Nanobody replacements against a ubiquitin related modifier 1 family protein

The target is a ubiquitin related modifier 1 family protein from Ruminiclostridium papyrosolvens.

Target sequence: MVNVEVSKAICDIGTRQIENSNITISEMLNLLSQESEVFRRNVFTEENEISSHILIFVNSSDYRAKGGADYVLNDNDDIKILALLGGG

Starting nanobody, numbered sequentially along the chain: DVQLVESGGGLVNPGGSLRLSCAASGRTFSRSIMGWFRQAPGKEREFVVAISSGGATADAVSLEGRFTISRDNAKNTVYLQINSLRPEDTAVYYCASLGYYYSGGDYVVDNNQYWGQGTLVTVSS

Every structure and every effect on binding described here comes from computation, with nothing measured.

We begin with A50M and Y107L in the nanobody, and predicted affinity falls. CDR2 gains a longer side chain and CDR3 loses an aromatic ring. Neither this mutant nor the starting design docks convincingly, so we have no contacts to interpret. The starting design remains the parent, the best design so far.

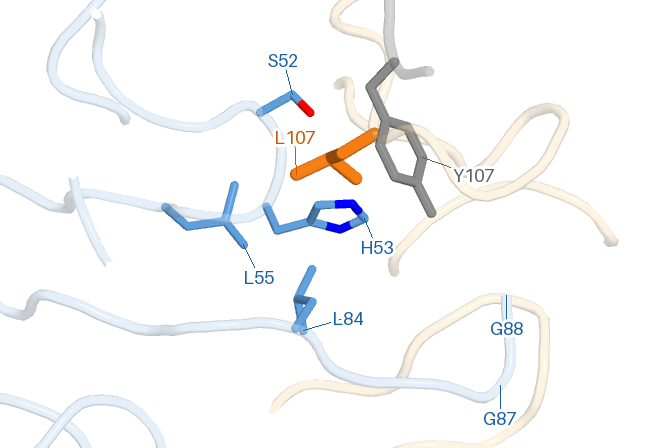
Y107L near target S52, H53, L55 and L84, with the old side chain gray, the new one orange and target residues blue. Only one of the repeated predictions is pictured each time, with dashes for its possible hydrogen bonds; a bond that most other predictions lack is treated as absent in the text.

The next mutant combines A56L, A58L and V109D, and it underperforms in silico. Two CDR2 alanines become bulkier, and a CDR3 valine gives way to an acid. Again there is no dependable model of the complex to explain the result.

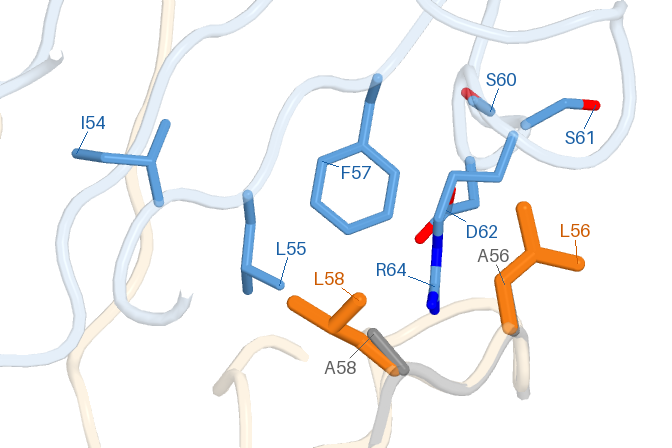
A56L and A58L with target L55, F57 and D62, the old binder laid onto the new pose.

With S52I and N111L, predicted affinity is lower. Both replacements trade a polar side chain for a hydrophobic one, in CDR2 and CDR3 respectively. The added hydrocarbon does not settle the nanobody into a clear position, and we keep the parent.

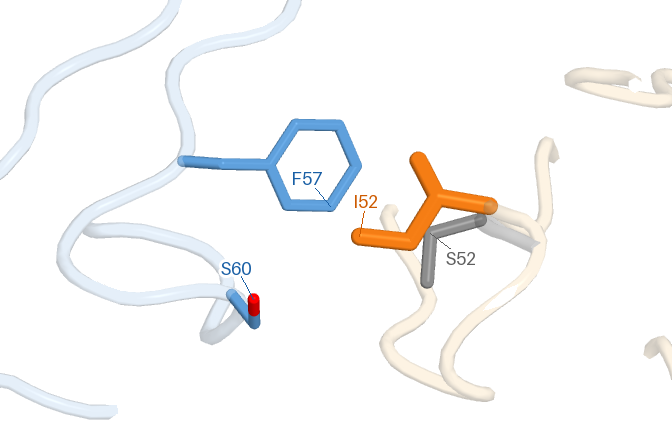
S52I near target F57 and S60, the old binder laid onto the new pose.

Now take G54E with T57V, a pair predicted to be beneficial. For the first time we have a credible complex. CDR2 lies along the target's C-terminal tail, with backbone-to-backbone hydrogen bonds from nanobody E54 to target G88 and from nanobody V57 to target L85.

These bonds use neither new side chain, so any help is probably indirect. Replacing glycine restricts a loop's flexibility, and valine favors an extended backbone. We cannot divide the credit, and both replacements go into the new parent.

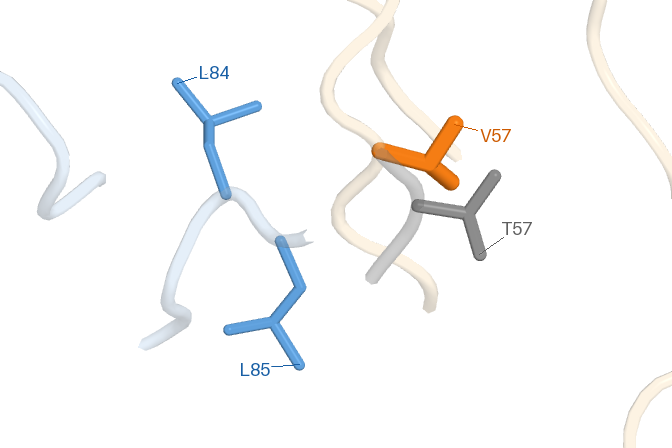
T57V beside target L84 and L85.

For I33Y with G55V, predicted affinity falls sharply. In the parent, I33 in CDR1 just grazes target L84, and G55 in CDR2 brushes target L85, G86 and G87. The mutant has no reliable docking arrangement. Light contact need not mean spare room, and either larger side chain might be hard to accommodate.

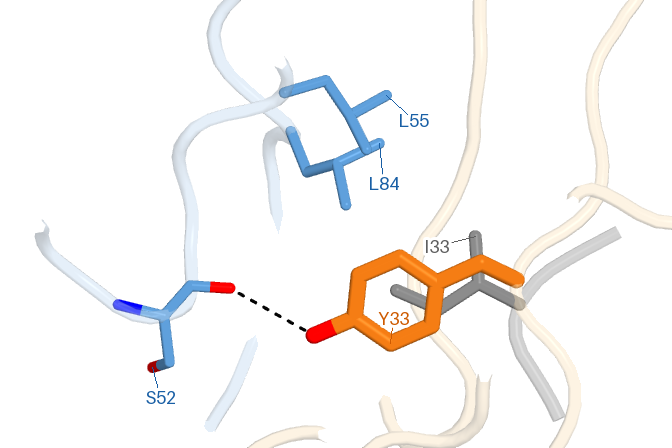
I33Y with target S52, L55 and L84.

The mutant carrying V57Y and A58V also underperforms in silico. The parent uses these CDR2 neighbors to hold the tail, V57 bonding to the backbone of target L85 and A58 resting against target L84. With both enlarged, the complex becomes uncertain, perhaps because the two backbones can no longer approach as closely.

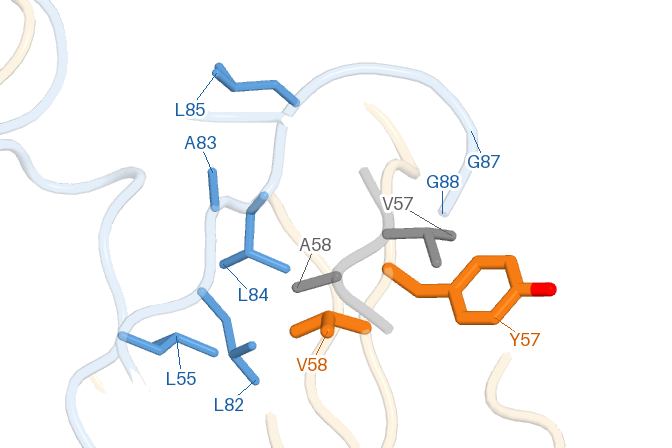
V57Y and A58V near target L82, A83, L84 and L85.

Next come I33W, G55W and A56Y, which together are predicted to be deleterious. The parent's A56 nestles against target L84 and L85, while I33 and G55 touch the tail only lightly. Three large rings could crowd this region, although the mutant's placement is too doubtful to show a particular clash.

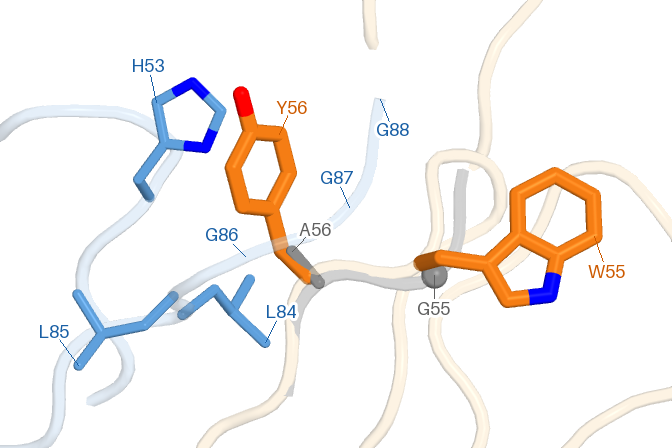
G55W and A56Y near target H53 and L84 through G88, the mutant laid onto the parent's pose.

When we make S52R and G55N, predicted affinity drops. Nanobody S52 has only a glancing contact with target L84, as G55 has with the residues just beyond it. A long, charged arginine seems a poor partner for leucine, but without a trustworthy complex we cannot separate its effect from the asparagine's.

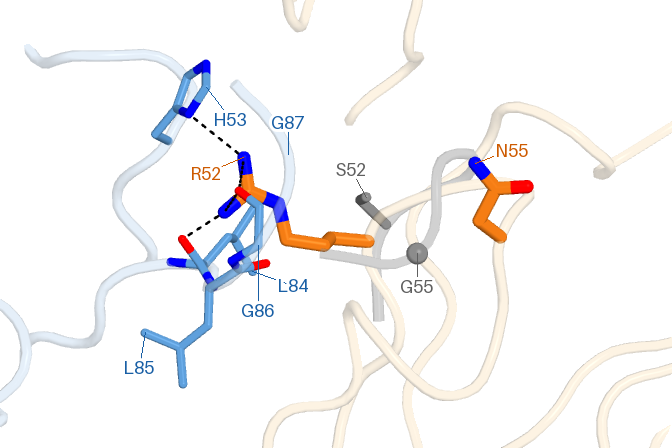
S52R and G55N beside target H53, L84, L85, G86 and G87.

G55P together with V57L gives lower predicted affinity. Proline constrains the CDR2 backbone between the two residues that hydrogen-bond to the tail, and leucine lacks valine's branch next to the main chain. Either could disturb the pairing with target L85 and G88. The model no longer places the nanobody with confidence.

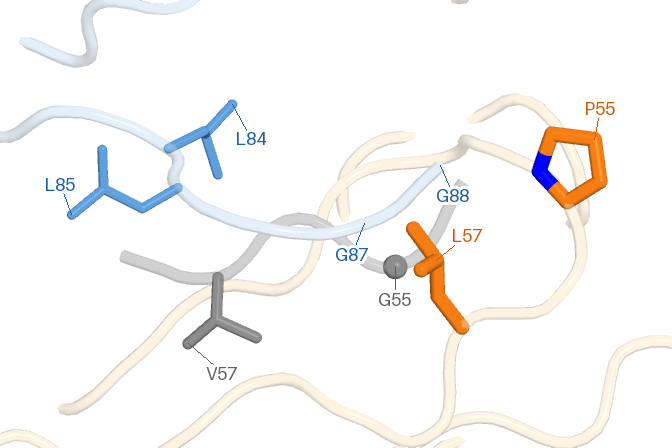
G55P and V57L with target L84, L85, G87 and G88, the mutant laid onto the parent's pose.

Consider G55H, A58F and Y100D, for which predicted affinity is much lower. In the parent, Y100 in CDR3 lies against target D62 and R64 and hydrogen-bonds to both. An aspartate there might suit the arginine but repel the other acid. Meanwhile, two rings enter CDR2, one where alanine meets target L84. No clear complex emerges, so the cause stays open.

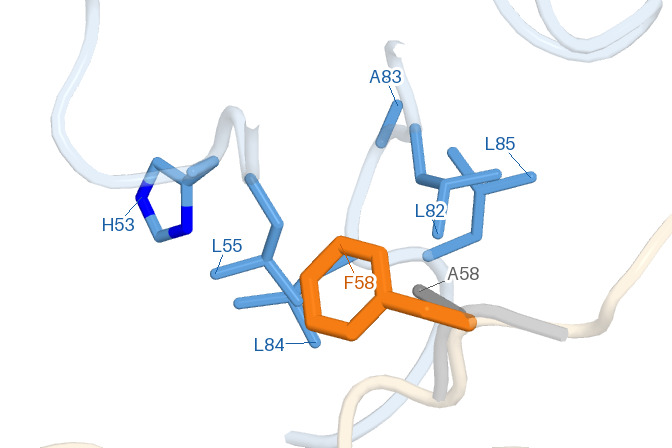
A58F near target L55, L82, A83 and L84, the mutant laid onto the parent's pose.

We turn to I33L, G55D and N111T, and predicted affinity rises. Where I33 only grazed target L84, L33 sits against target L55, plausibly because leucine branches farther out and fits that hydrophobic surface better. D55 still just skims the tail, at target L85 and G87.

In CDR3, T111 makes no consistent contact, whereas N111 lightly touched target R64, and Y100 stops packing against that arginine. The new leucine contact is the most visible gain, though its contribution is not isolated. All three replacements are carried forward.

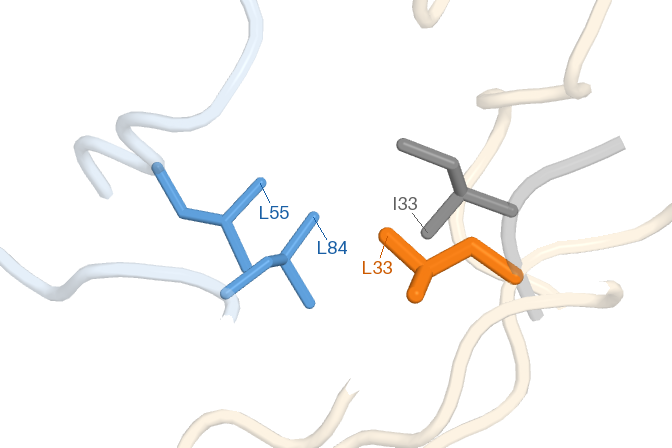
I33L with target L55 and L84.

With A58D and L98Q, the mutant underperforms badly in silico. The parent's A58 meets target L84, and its L98, in CDR3, meets target F57. Both are nonpolar contacts, and burying a charge or an amide without a partner costs favorable interactions with water. That may be why the docking becomes unreliable.

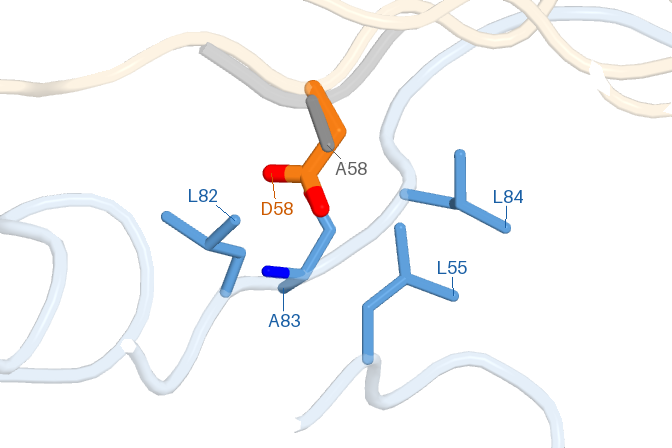
A58D near target L55, L82, A83 and L84, the mutant laid onto the parent's pose.

The combination of L33A, A58S and Y107F is predicted to be strongly deleterious. Alanine shortens the side chain that reaches target L55, and serine puts a hydroxyl beside target L84. Phenylalanine removes the hydroxyl from a CDR3 tyrosine that lies against target S52, H53 and L84. The complex is again poorly defined, and weakened hydrophobic packing is one possible reason.

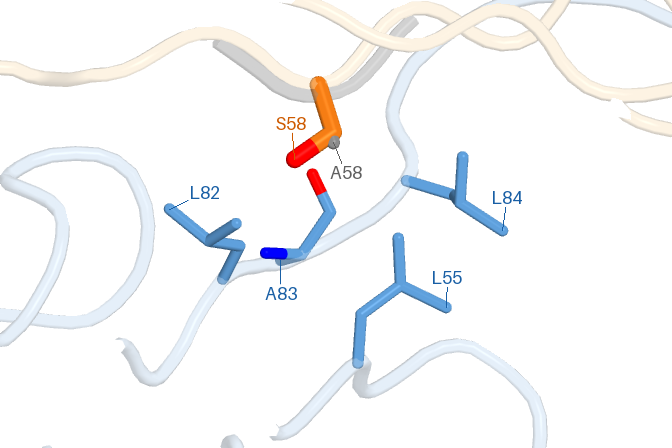
A58S with target L55, L82, A83 and L84, the mutant laid onto the parent's pose.

Now we make L98M and Y100P in CDR3, and predicted affinity is much higher. M98 keeps leucine's contact with target F57. Y100 had packed against target L55 and D62 and hydrogen-bonded to D62, whereas P100 rests on target R64.

The neighbors change too. Nanobody T111 now hydrogen-bonds to the backbone of target R64, while nanobody Q113 bonds to the backbone of target S60 and leans on S61. Nanobody V61 and V109 lose their contacts with target S7 and R64, respectively. This suggests that CDR3 settles differently, perhaps shaped by the rigid proline or eased by the flexible methionine. The double mutant becomes the parent.

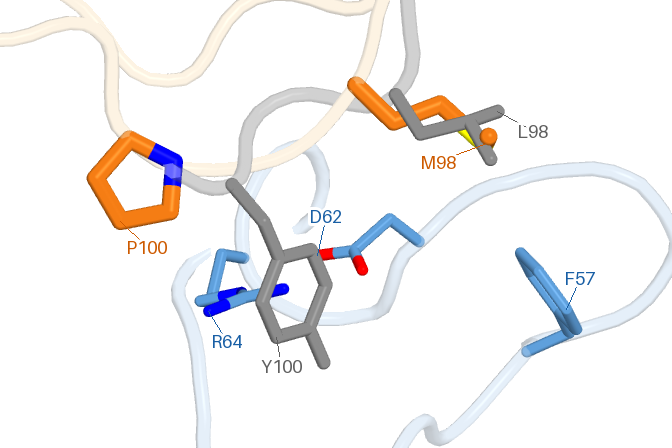
L98M and Y100P with target F57, D62 and R64, the old binder laid onto the new pose.

For L33W, G99K and T111D, predicted affinity falls steeply. Tryptophan replaces the leucine on target L55, and lysine puts a long, positive side chain where glycine brushes target D62 and R64. Aspartate lacks the threonine hydroxyl, a likely donor to the backbone of target R64. Any of these could matter, and the mutant yields no convincing complex.

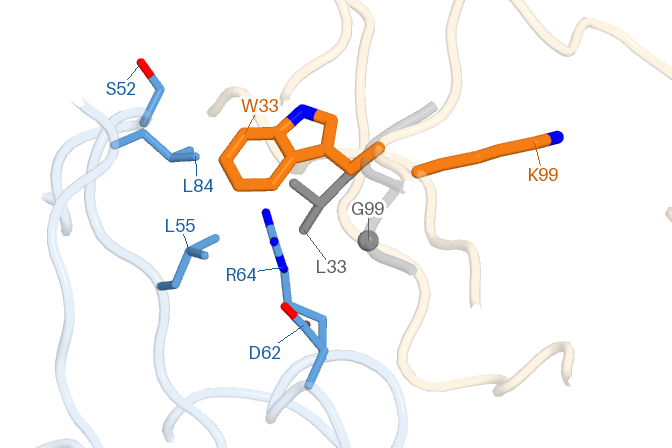
L33W and G99K near target L55, D62, R64 and L84, the mutant laid onto the parent's pose.

L33F paired with T111L gives far lower predicted affinity. Here we can still read the interface. F33 keeps the contact with target L55 and adds one with L84. L111 still lies against target R64, but the hydrogen bond to its backbone is gone. That loss may outweigh the extra packing, or the ring itself may fit poorly. We keep L33 and T111.

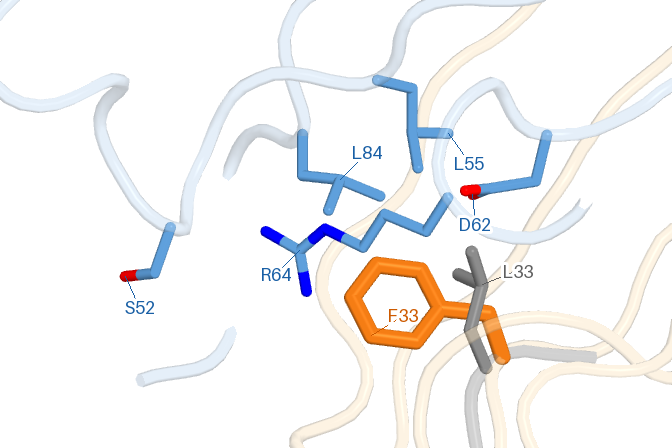
L33F with target S52, L55, D62, R64 and L84.

The replacements E54G and V57T restore two starting residues, and the mutant underperforms by a wide margin in silico. Both backbone hydrogen bonds, to target G88 and L85, survive. The losses appear elsewhere, as nanobody P100 leaves target R64 and framework W115 leaves target S60. So E54, V57 or both may help position the whole nanobody, though the local contacts do not show how.

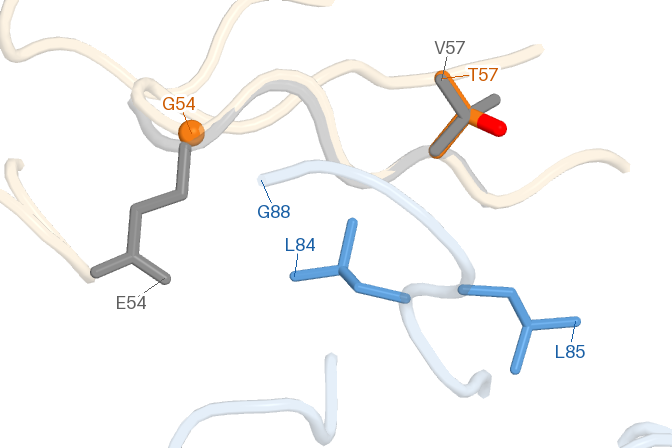
E54G and V57T beside target L84, L85 and G88.

The best design is therefore the parent we obtained with L98M and Y100P, which also carries I33L, G54E, G55D, T57V and N111T. Its interface is modelled with confidence, and its predicted affinity is far higher than at the start.

Final sequence: DVQLVESGGGLVNPGGSLRLSCAASGRTFSRSLMGWFRQAPGKEREFVVAISSEDAVADAVSLEGRFTISRDNAKNTVYLQINSLRPEDTAVYYCASMGPYYSGGDYVVDTNQYWGQGTLVTVSS

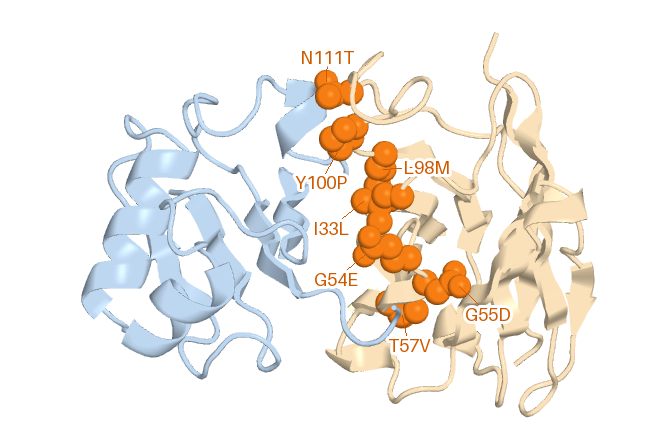
The whole final complex, with the target pale blue, the binder pale orange and side chains that differ from the start as orange spheres.

So what does this target want? Because every mutant combines replacements, preferences at single positions are inferences. Along the target's tail, the predictions favor backbone pairing with L85 and G88, supplied by nanobody V57 and E54. They also favor small side chains at nanobody 52, 56 and 58, here serine and two alanines, against target L84.

On the target's hydrophobic strands, the models favor nonpolar partners: nanobody L33 on target L55, and M98 on target F57. Framework F37 and F47, which we never varied, also cover target F57, with F47 reaching L82.

From target S60 to R64, the favored pattern is hydrogen bonding to the backbone. Nanobody T111 bonds to R64, Q113 to S60 and D62, and framework R45 to S60. Compact P100 and aromatic W115 add packing on target R64 and S60, respectively.

The predictions argue against aromatic rings or alanine at nanobody position 33, bulk at 56 through 58, polar groups at 58 or 98, and giving up threonine at 111. They favor a binder that lies close along the tail, covers the hydrophobic strands and meets the exposed backbone with hydrogen bonds.